Engineer: The target is a YchJ-like middle NTF2-like domain-containing protein from Fusobacterium: MSNPKTALELMKARYEAYTKGNIEFIKNTHDPKTAKGIDWKEAEEWSKNSKWLGLEIVETIAGTQFDKEGIVEFKARYVDLISGEEVVHHERSYFVKKGRHWYYKGWLPIK

The starting binder is a nanobody: QVQLVESGGGLVQPGRSLRLSCAASGYTSRINIMAWYRQAPGKQRELVASINRPGLAQYADSVKGRFTISRDNGKNTVYLQMNSLKPEDTAVYYCNVNNDDYWGQGTQVTVSS

Folding the sequences together gives this model.
């Protein structure tokens, strides 16, 4: 019932939002500077054309309520409803805190 | 069977432009992330730019403002527009999809007077 206090909490909330097609939450938790030019219809189509199977957290680096930056590496599994294939979305996501709110900013190379 | 085919490299003078393309074939599911990496002789492969399907783009600091990544989702093709090229941009350029450890042969870019 509360605002995500950590990068990990925000990442989990954004995953849940994708599973429910709640793209408004995705937009509102995206860093405005990196959100410029994003095709939100593509984000909505990914959400709707996927049968989400689960989220695995691989690693977290910083991103506590006392930090201003954080990294969450995760694997999101889903069935691509167009092809019927199971897909793993593997991302090393970068988050920043502005004021008391966390935002998704982008991703980093997988090592 | 999946394939990554890079093209568009060449020898150019400093300050000129090149446009690279990479076609990803054999994929039946959507490609979420497409990227360009480069590797100069004796150096590690480094990220140049990446773009997700909705169009969020990210750049290495060394190319920011000069290079533009884009993609055509219908063709599973990623592009790199390289403007104001410098000798330090000389490298083999590779595309990458979904952060997989699969690489094509790359395309050579040489910036030299």
């Amino acid at each position: 019932m509360s605002n995500p206090k950590t990068a990990l909490e925000l990442m989990k909330a954004r995953y849940e939002a994708y599973t429910k097609g709640n793209i408004e939450f995705i937009k509102n938790t995206h860093d405005p500077k990196t959100a410029k030019g994003i095709d939100w219809k593509e984000a909505e189509e990914w959400s709707k054309n996927s049968k989400w199977l689960g989220l695995e957290i691989v690693e977290t680096i910083a991103g506590t309520q006392f930090d201003k930056e954080g990294i969450v590496e995760f694997k999101a599994r889903y069935v691509d409803l167009i092809s019927g294939e199971e897909v793993v979305h593997h991302e090393r996501s970068y988050f920043v805190k502005k004021g008391r709110h966390w935002y998704y900013k982008g991703w980093l190379p997988i090592k | 069977q999946v394939q990554l085919v890079e093209s568009g490299g060449g020898l150019v003078q400093p300050g000129r432009s090149l446009r690279l393309s990479c076609a990803a074939s054999g994929y039946t599911s959507r490609i979420n992330i497409m990227a360009w990496y480069r590797q100069a002789p004796g150096k590690q492969r480094e990220l140049v730019a990446s773009i997700n399907r909705p169009g969020l783009a990210q750049y290495a600091d060394s190319v920011k403002g000069r290079f533009t990544i884009s993609r055509d989702n219908g063709k599973n093709t990623v592009y790199l527009q390289m403007n104001s090229l410098k000798p330090e941009d000389t490298a083999v350029y590779y595309c990458n999809v979904n952060n997989d450890d699969y690489w094509g042969q790359g395309t050579q870019v040489t910036v030299s007077s």

Where do they meet?

Analyst: Numbering each chain sequentially, the binder's CDR1 loop reaches target strand residues Y78, D80, E85 and H89. CDR2 runs from the target helix bearing E42, A43 and W46 to target W107. All structures and binding effects here are computed estimates, untested by experiment.

Engineer: If the binder carries S50→Y/P54→Y, does binding get stronger?

Analyst: No, it is predicted to weaken greatly. Binder S50 originally hydrogen-bonds to target W107, and binder P54 rests against target E42 and A43. The mutant has no reliable pose, so neither tyrosine can be singled out.

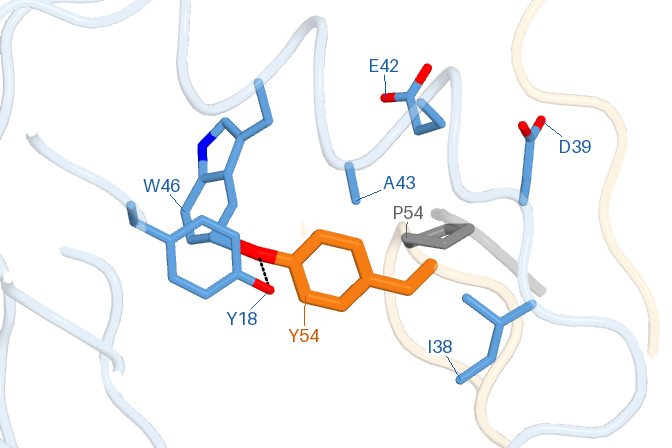
P54→Y near target E42, A43 and W46, with the old side chain gray, the new one orange and target residues blue. Only one of the repeated predictions is pictured each time, with dashes for its possible hydrogen bonds; the text counts only contacts that most of the models share.

Engineer: Is binding stronger or weaker with P54→F alone?

Analyst: Much stronger, by prediction, making this the best design so far. Phenylalanine keeps the backbone hydrogen bond to target D39 and the packing against E42 and A43, and also reaches W46. Covering more of the helix probably helps, though neighbouring contacts shift too.

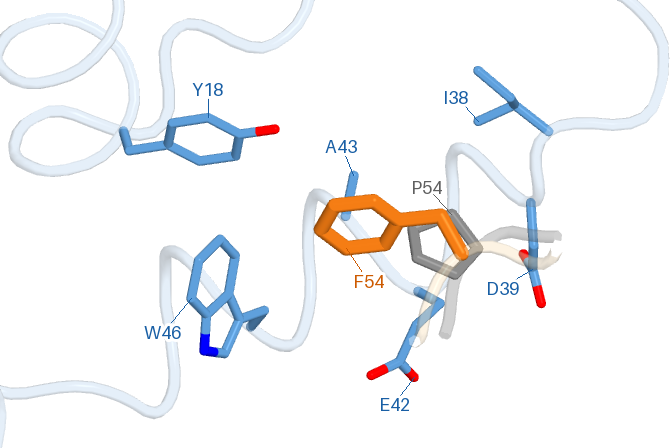
P54→F beside target D39, E42, A43 and W46.

Engineer: Building on that, is complex formation favoured or disfavoured by T28→I/S29→Y/Q58→T?

Analyst: Strongly disfavoured in the model. Binder positions 28 and 29 trade hydrogen bonds to target D80, S83 and E85 for packing, while 58 nearly loses target W107. Covering polar groups without bonding to them may be costly, but the mutations aren't separated.

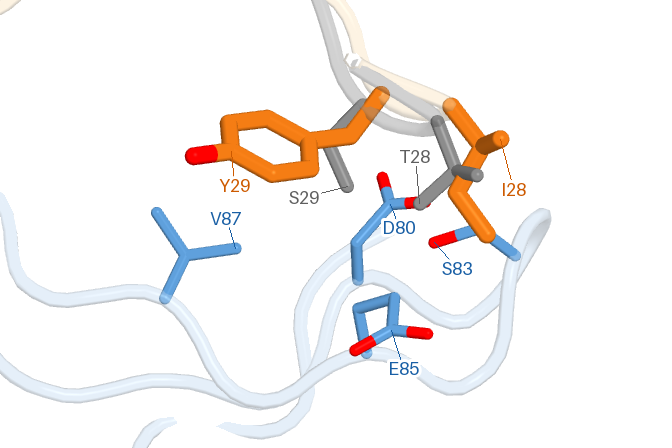
S29→Y and T28→I with target D80, S83, E85 and V87.

Engineer: Would I33→K/Q58→W strengthen binding?

Analyst: No, predicted binding falls sharply. Binder residue 33 moves from target H89 to W107. The new tryptophan packs against target W107 and P109 but gives up glutamine's bond to the W107 backbone. Binder N32 also loses its hydrogen bond to target H89. Which change does the damage is unclear.

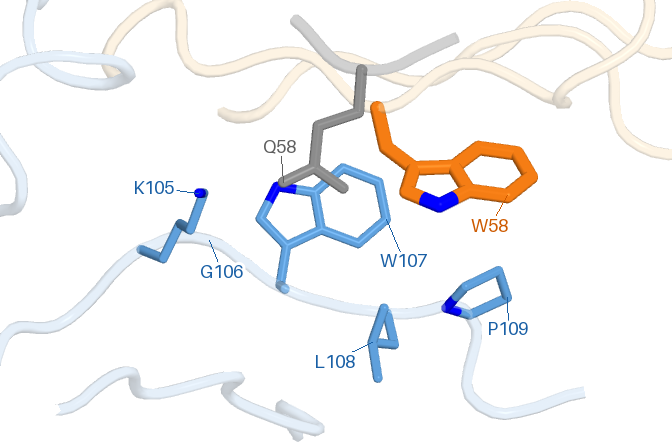
Q58→W alongside target W107, L108 and P109.

Engineer: Stronger or weaker for R53→H?

Analyst: Far weaker, as modelled. Histidine still touches target W46, but arginine's salt bridge to target E42 disappears. A shorter, mostly neutral side chain is probably a poor partner for that carboxylate.

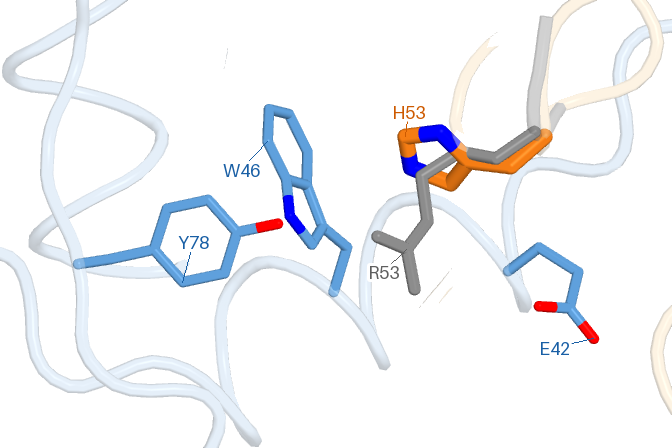
R53→H among target E42, W46 and Y78.

Engineer: Does N52→I favour or disfavour the complex?

Analyst: It heavily disfavours it, by prediction. Binder N52 lies against target W107, and with isoleucine no dependable pose emerges. The position may need a polar side chain or dislike branching near the backbone; the contacts can't say.

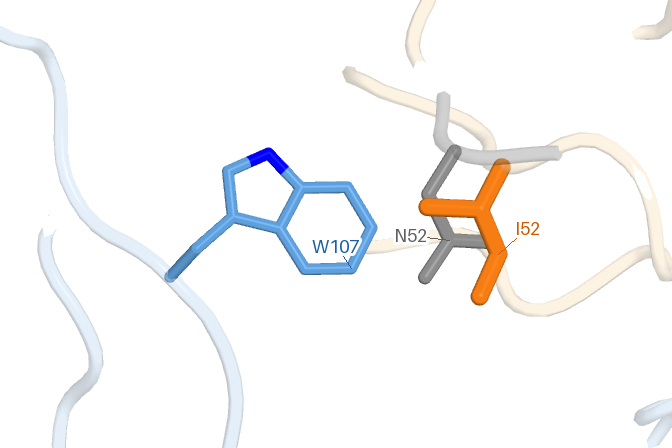
N52→I next to target W107.

Engineer: With R30→N/N52→T/L56→I, does binding get stronger?

Analyst: No, it is expected to weaken greatly. Beforehand, binder R30 forms a salt bridge with target E42, binder N52 touches target W107, and binder L56 touches target T34 and W107. Asparagine cannot supply that charge, but without a trustworthy pose the cause stays open.

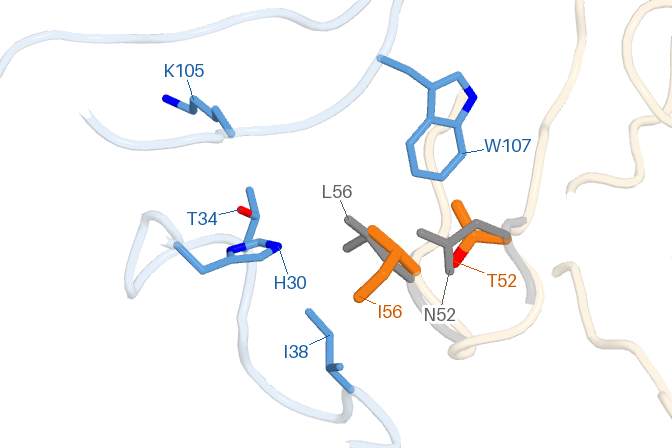
L56→I and N52→T laid onto the earlier design's pose, near target T34, I38 and W107.

Engineer: Which word fits I33→K/S50→G/I51→V, stronger or weaker?

Analyst: Stronger in the prediction, so all three join F54 in the best design so far. Binder residue 33 again shifts from target H89 to W107. Glycine gives up serine's hydrogen bond to W107, and binder position 51 stays marginal. Binder L47 now packs against that tryptophan, and binder L56 bonds to it through the backbone. Removing serine may let the surfaces settle together, though no single mutation earns the credit.

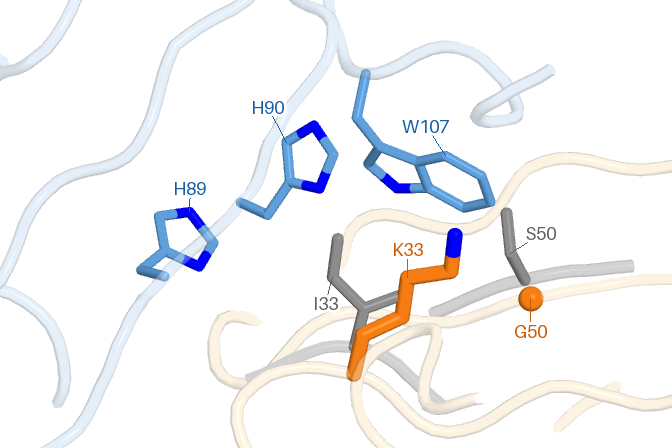
I33→K and S50→G with target H89, H90 and W107.

Engineer: From there, is the complex favoured or disfavoured by F54→H/L56→D?

Analyst: Disfavoured, as computed. Histidine gains a hydrogen bond to target E42 but leaves I38. Aspartate keeps the backbone bond to target W107 while losing leucine's packing on it. These positions seem to prefer nonpolar side chains.

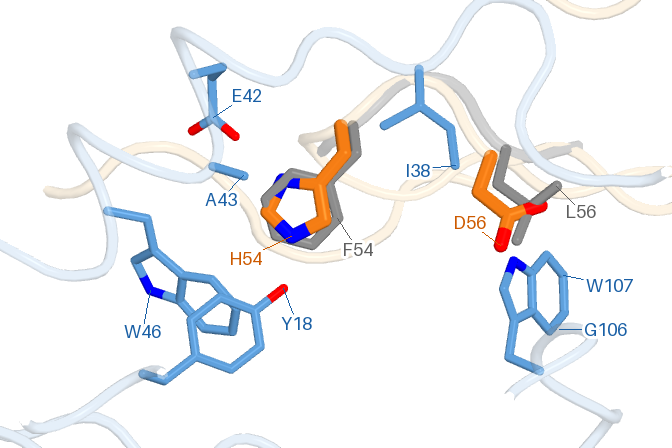
F54→H and L56→D amid target I38, E42, W46 and W107.

Engineer: Would G50→Y/F54→T/Q58→Y make binding stronger?

Analyst: No, the model has it weakening. Binder Y50 adds hydrogen bonds to the backbone of target W107 and L108. However, threonine loses target W46, and binder Y58 leaves target W107 for L108 and P109. The new bonds apparently don't repay the combined changes.

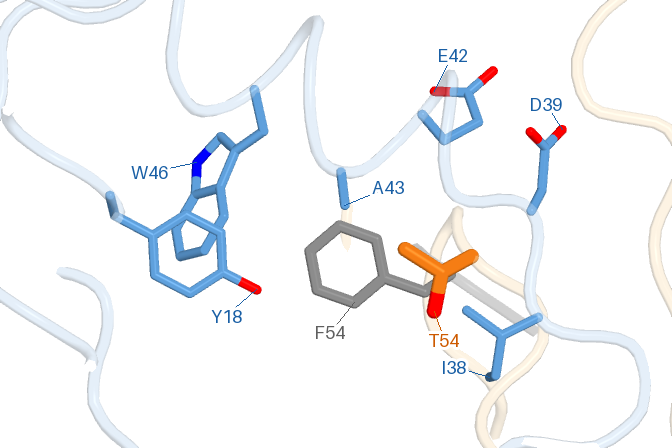
F54→T facing target I38, E42, A43 and W46.

Engineer: Is T28→S/G50→S stronger or weaker?

Analyst: Much weaker, by prediction. Binder residue 28 loses its hydrogen bond to target E85. Serine at 50 regains its bond to target W107, but binder L47 loses its packing and binder L56 its backbone bond. That fits a benefit from glycine, although the loss at 28 could also matter.

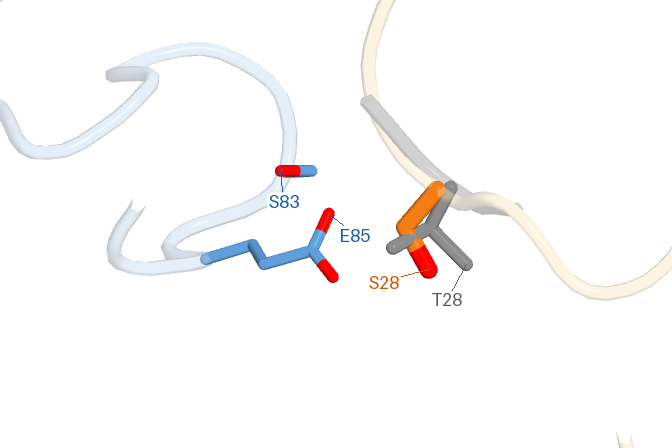
T28→S near target S83 and E85.

Engineer: Is complex formation favoured or disfavoured by N32→E/L56→I?

Analyst: Disfavoured in the model. Glutamate keeps the hydrogen bond to target Y78 and adds one to H89, while isoleucine keeps leucine's contacts. That doesn't explain the decline, though binder S29 and L47 both lose some packing.

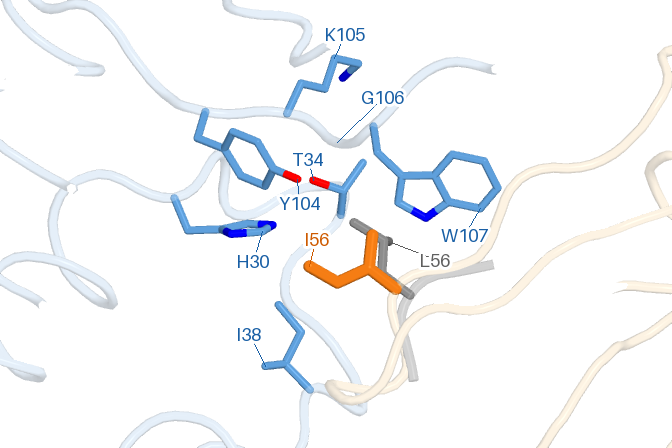
L56→I surrounded by target I38, Y104 and W107.

Engineer: If the binder carries F54→I/Q58→W, does binding get stronger?

Analyst: Yes, it is predicted to, and both enter the best design so far. Isoleucine loses target W46 but retains I38, E42, A43 and the D39 backbone bond. Tryptophan trades glutamine's hydrogen bond for packing across target W107 and P109, and binder R53 gains a bond to target Y78. Broader nonpolar contact may help. Q58→W also appeared in a losing design, so its company probably matters.

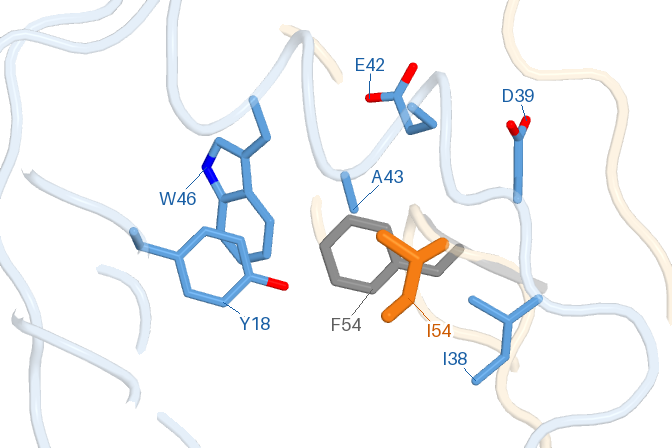
F54→I with target I38, D39, E42, A43 and W46.

Engineer: On that background, is T28→N/G50→L stronger or weaker?

Analyst: Weaker, as modelled. Asparagine still hydrogen-bonds to target E85. Leucine reaches target W107 and P109, but binder W58 loses W107, suggesting that two large side chains compete for one surface.

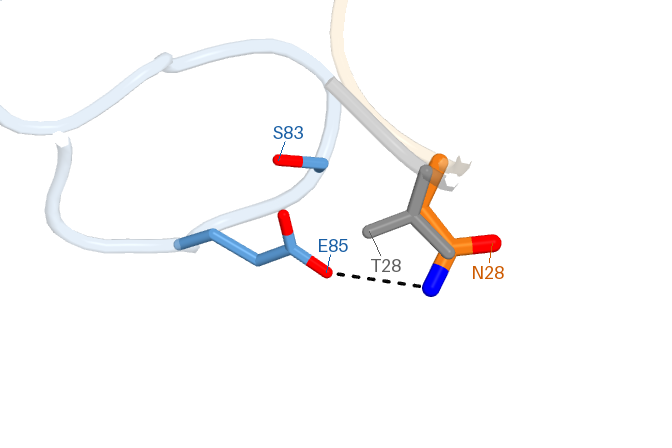
T28→N beside target S83 and E85.

Engineer: Does S29→G/N32→V/G50→A favour or disfavour the complex?

Analyst: The prediction has it strongly disfavoured. Glycine drops the hydrogen bonds to target D80, S83 and E85, valine drops the one to target Y78, and binder T28 lets go of E85. Alanine adds packing against target W107, probably too little to replace that polar network.

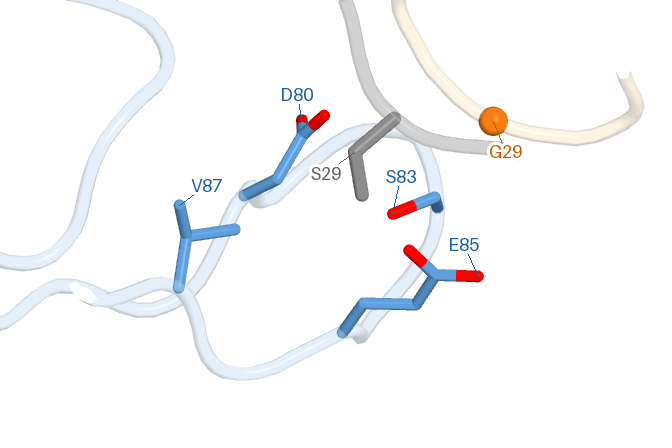
S29→G opposite target D80, S83, E85 and V87.

Engineer: Would L56→I alone strengthen binding?

Analyst: No, predicted binding stays about the same, so leucine remains. Isoleucine keeps the packing and backbone bond with target W107 while exchanging target Y104 and G106 for H30 and I38. One set of contacts seems to substitute for the other.

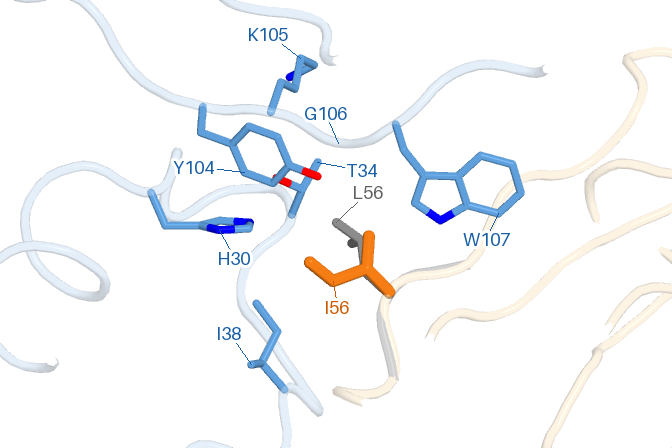
L56→I among target H30, I38, Y104, G106 and W107.

Engineer: Which design is best overall?

Analyst: The one carrying I33→K/S50→G/I51→V/P54→I/Q58→W, with a confidently modelled interface and much stronger predicted binding than the start: QVQLVESGGGLVQPGRSLRLSCAASGYTSRINKMAWYRQAPGKQRELVAGVNRIGLAWYADSVKGRFTISRDNGKNTVYLQMNSLKPEDTAVYYCNVNNDDYWGQGTQVTVSS

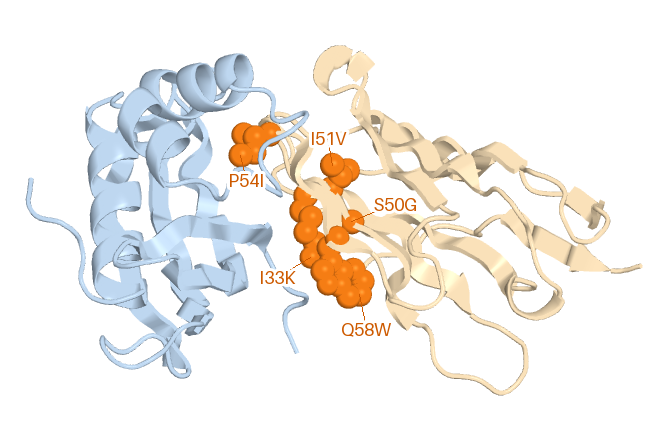
The final complex, with the target pale blue, the binder pale orange and side chains that differ from the start as orange spheres.

Engineer: What does this target want from a binder?

Analyst: The predictions favour small hydrogen-bonding side chains in CDR1: binder T28 and S29 for the target's D80, S83 and E85 patch, and binder N32 for target Y78. At the helix, they favour binder R30 and R53 pairing with target E42, with the clearest evidence for R53, plus a hydrophobic phenylalanine or isoleucine at 54.

Around target W107 and P109, they favour binder N52, leucine or isoleucine at 56, and K33, G50 and W58 in combination. Designs that strip the CDR1 hydrogen bonds, replace either arginine or N52, make 54 or 56 polar, or refill position 50 all fare worse in the models. Those are the changes to avoid, bearing in mind that most come bundled with other mutations.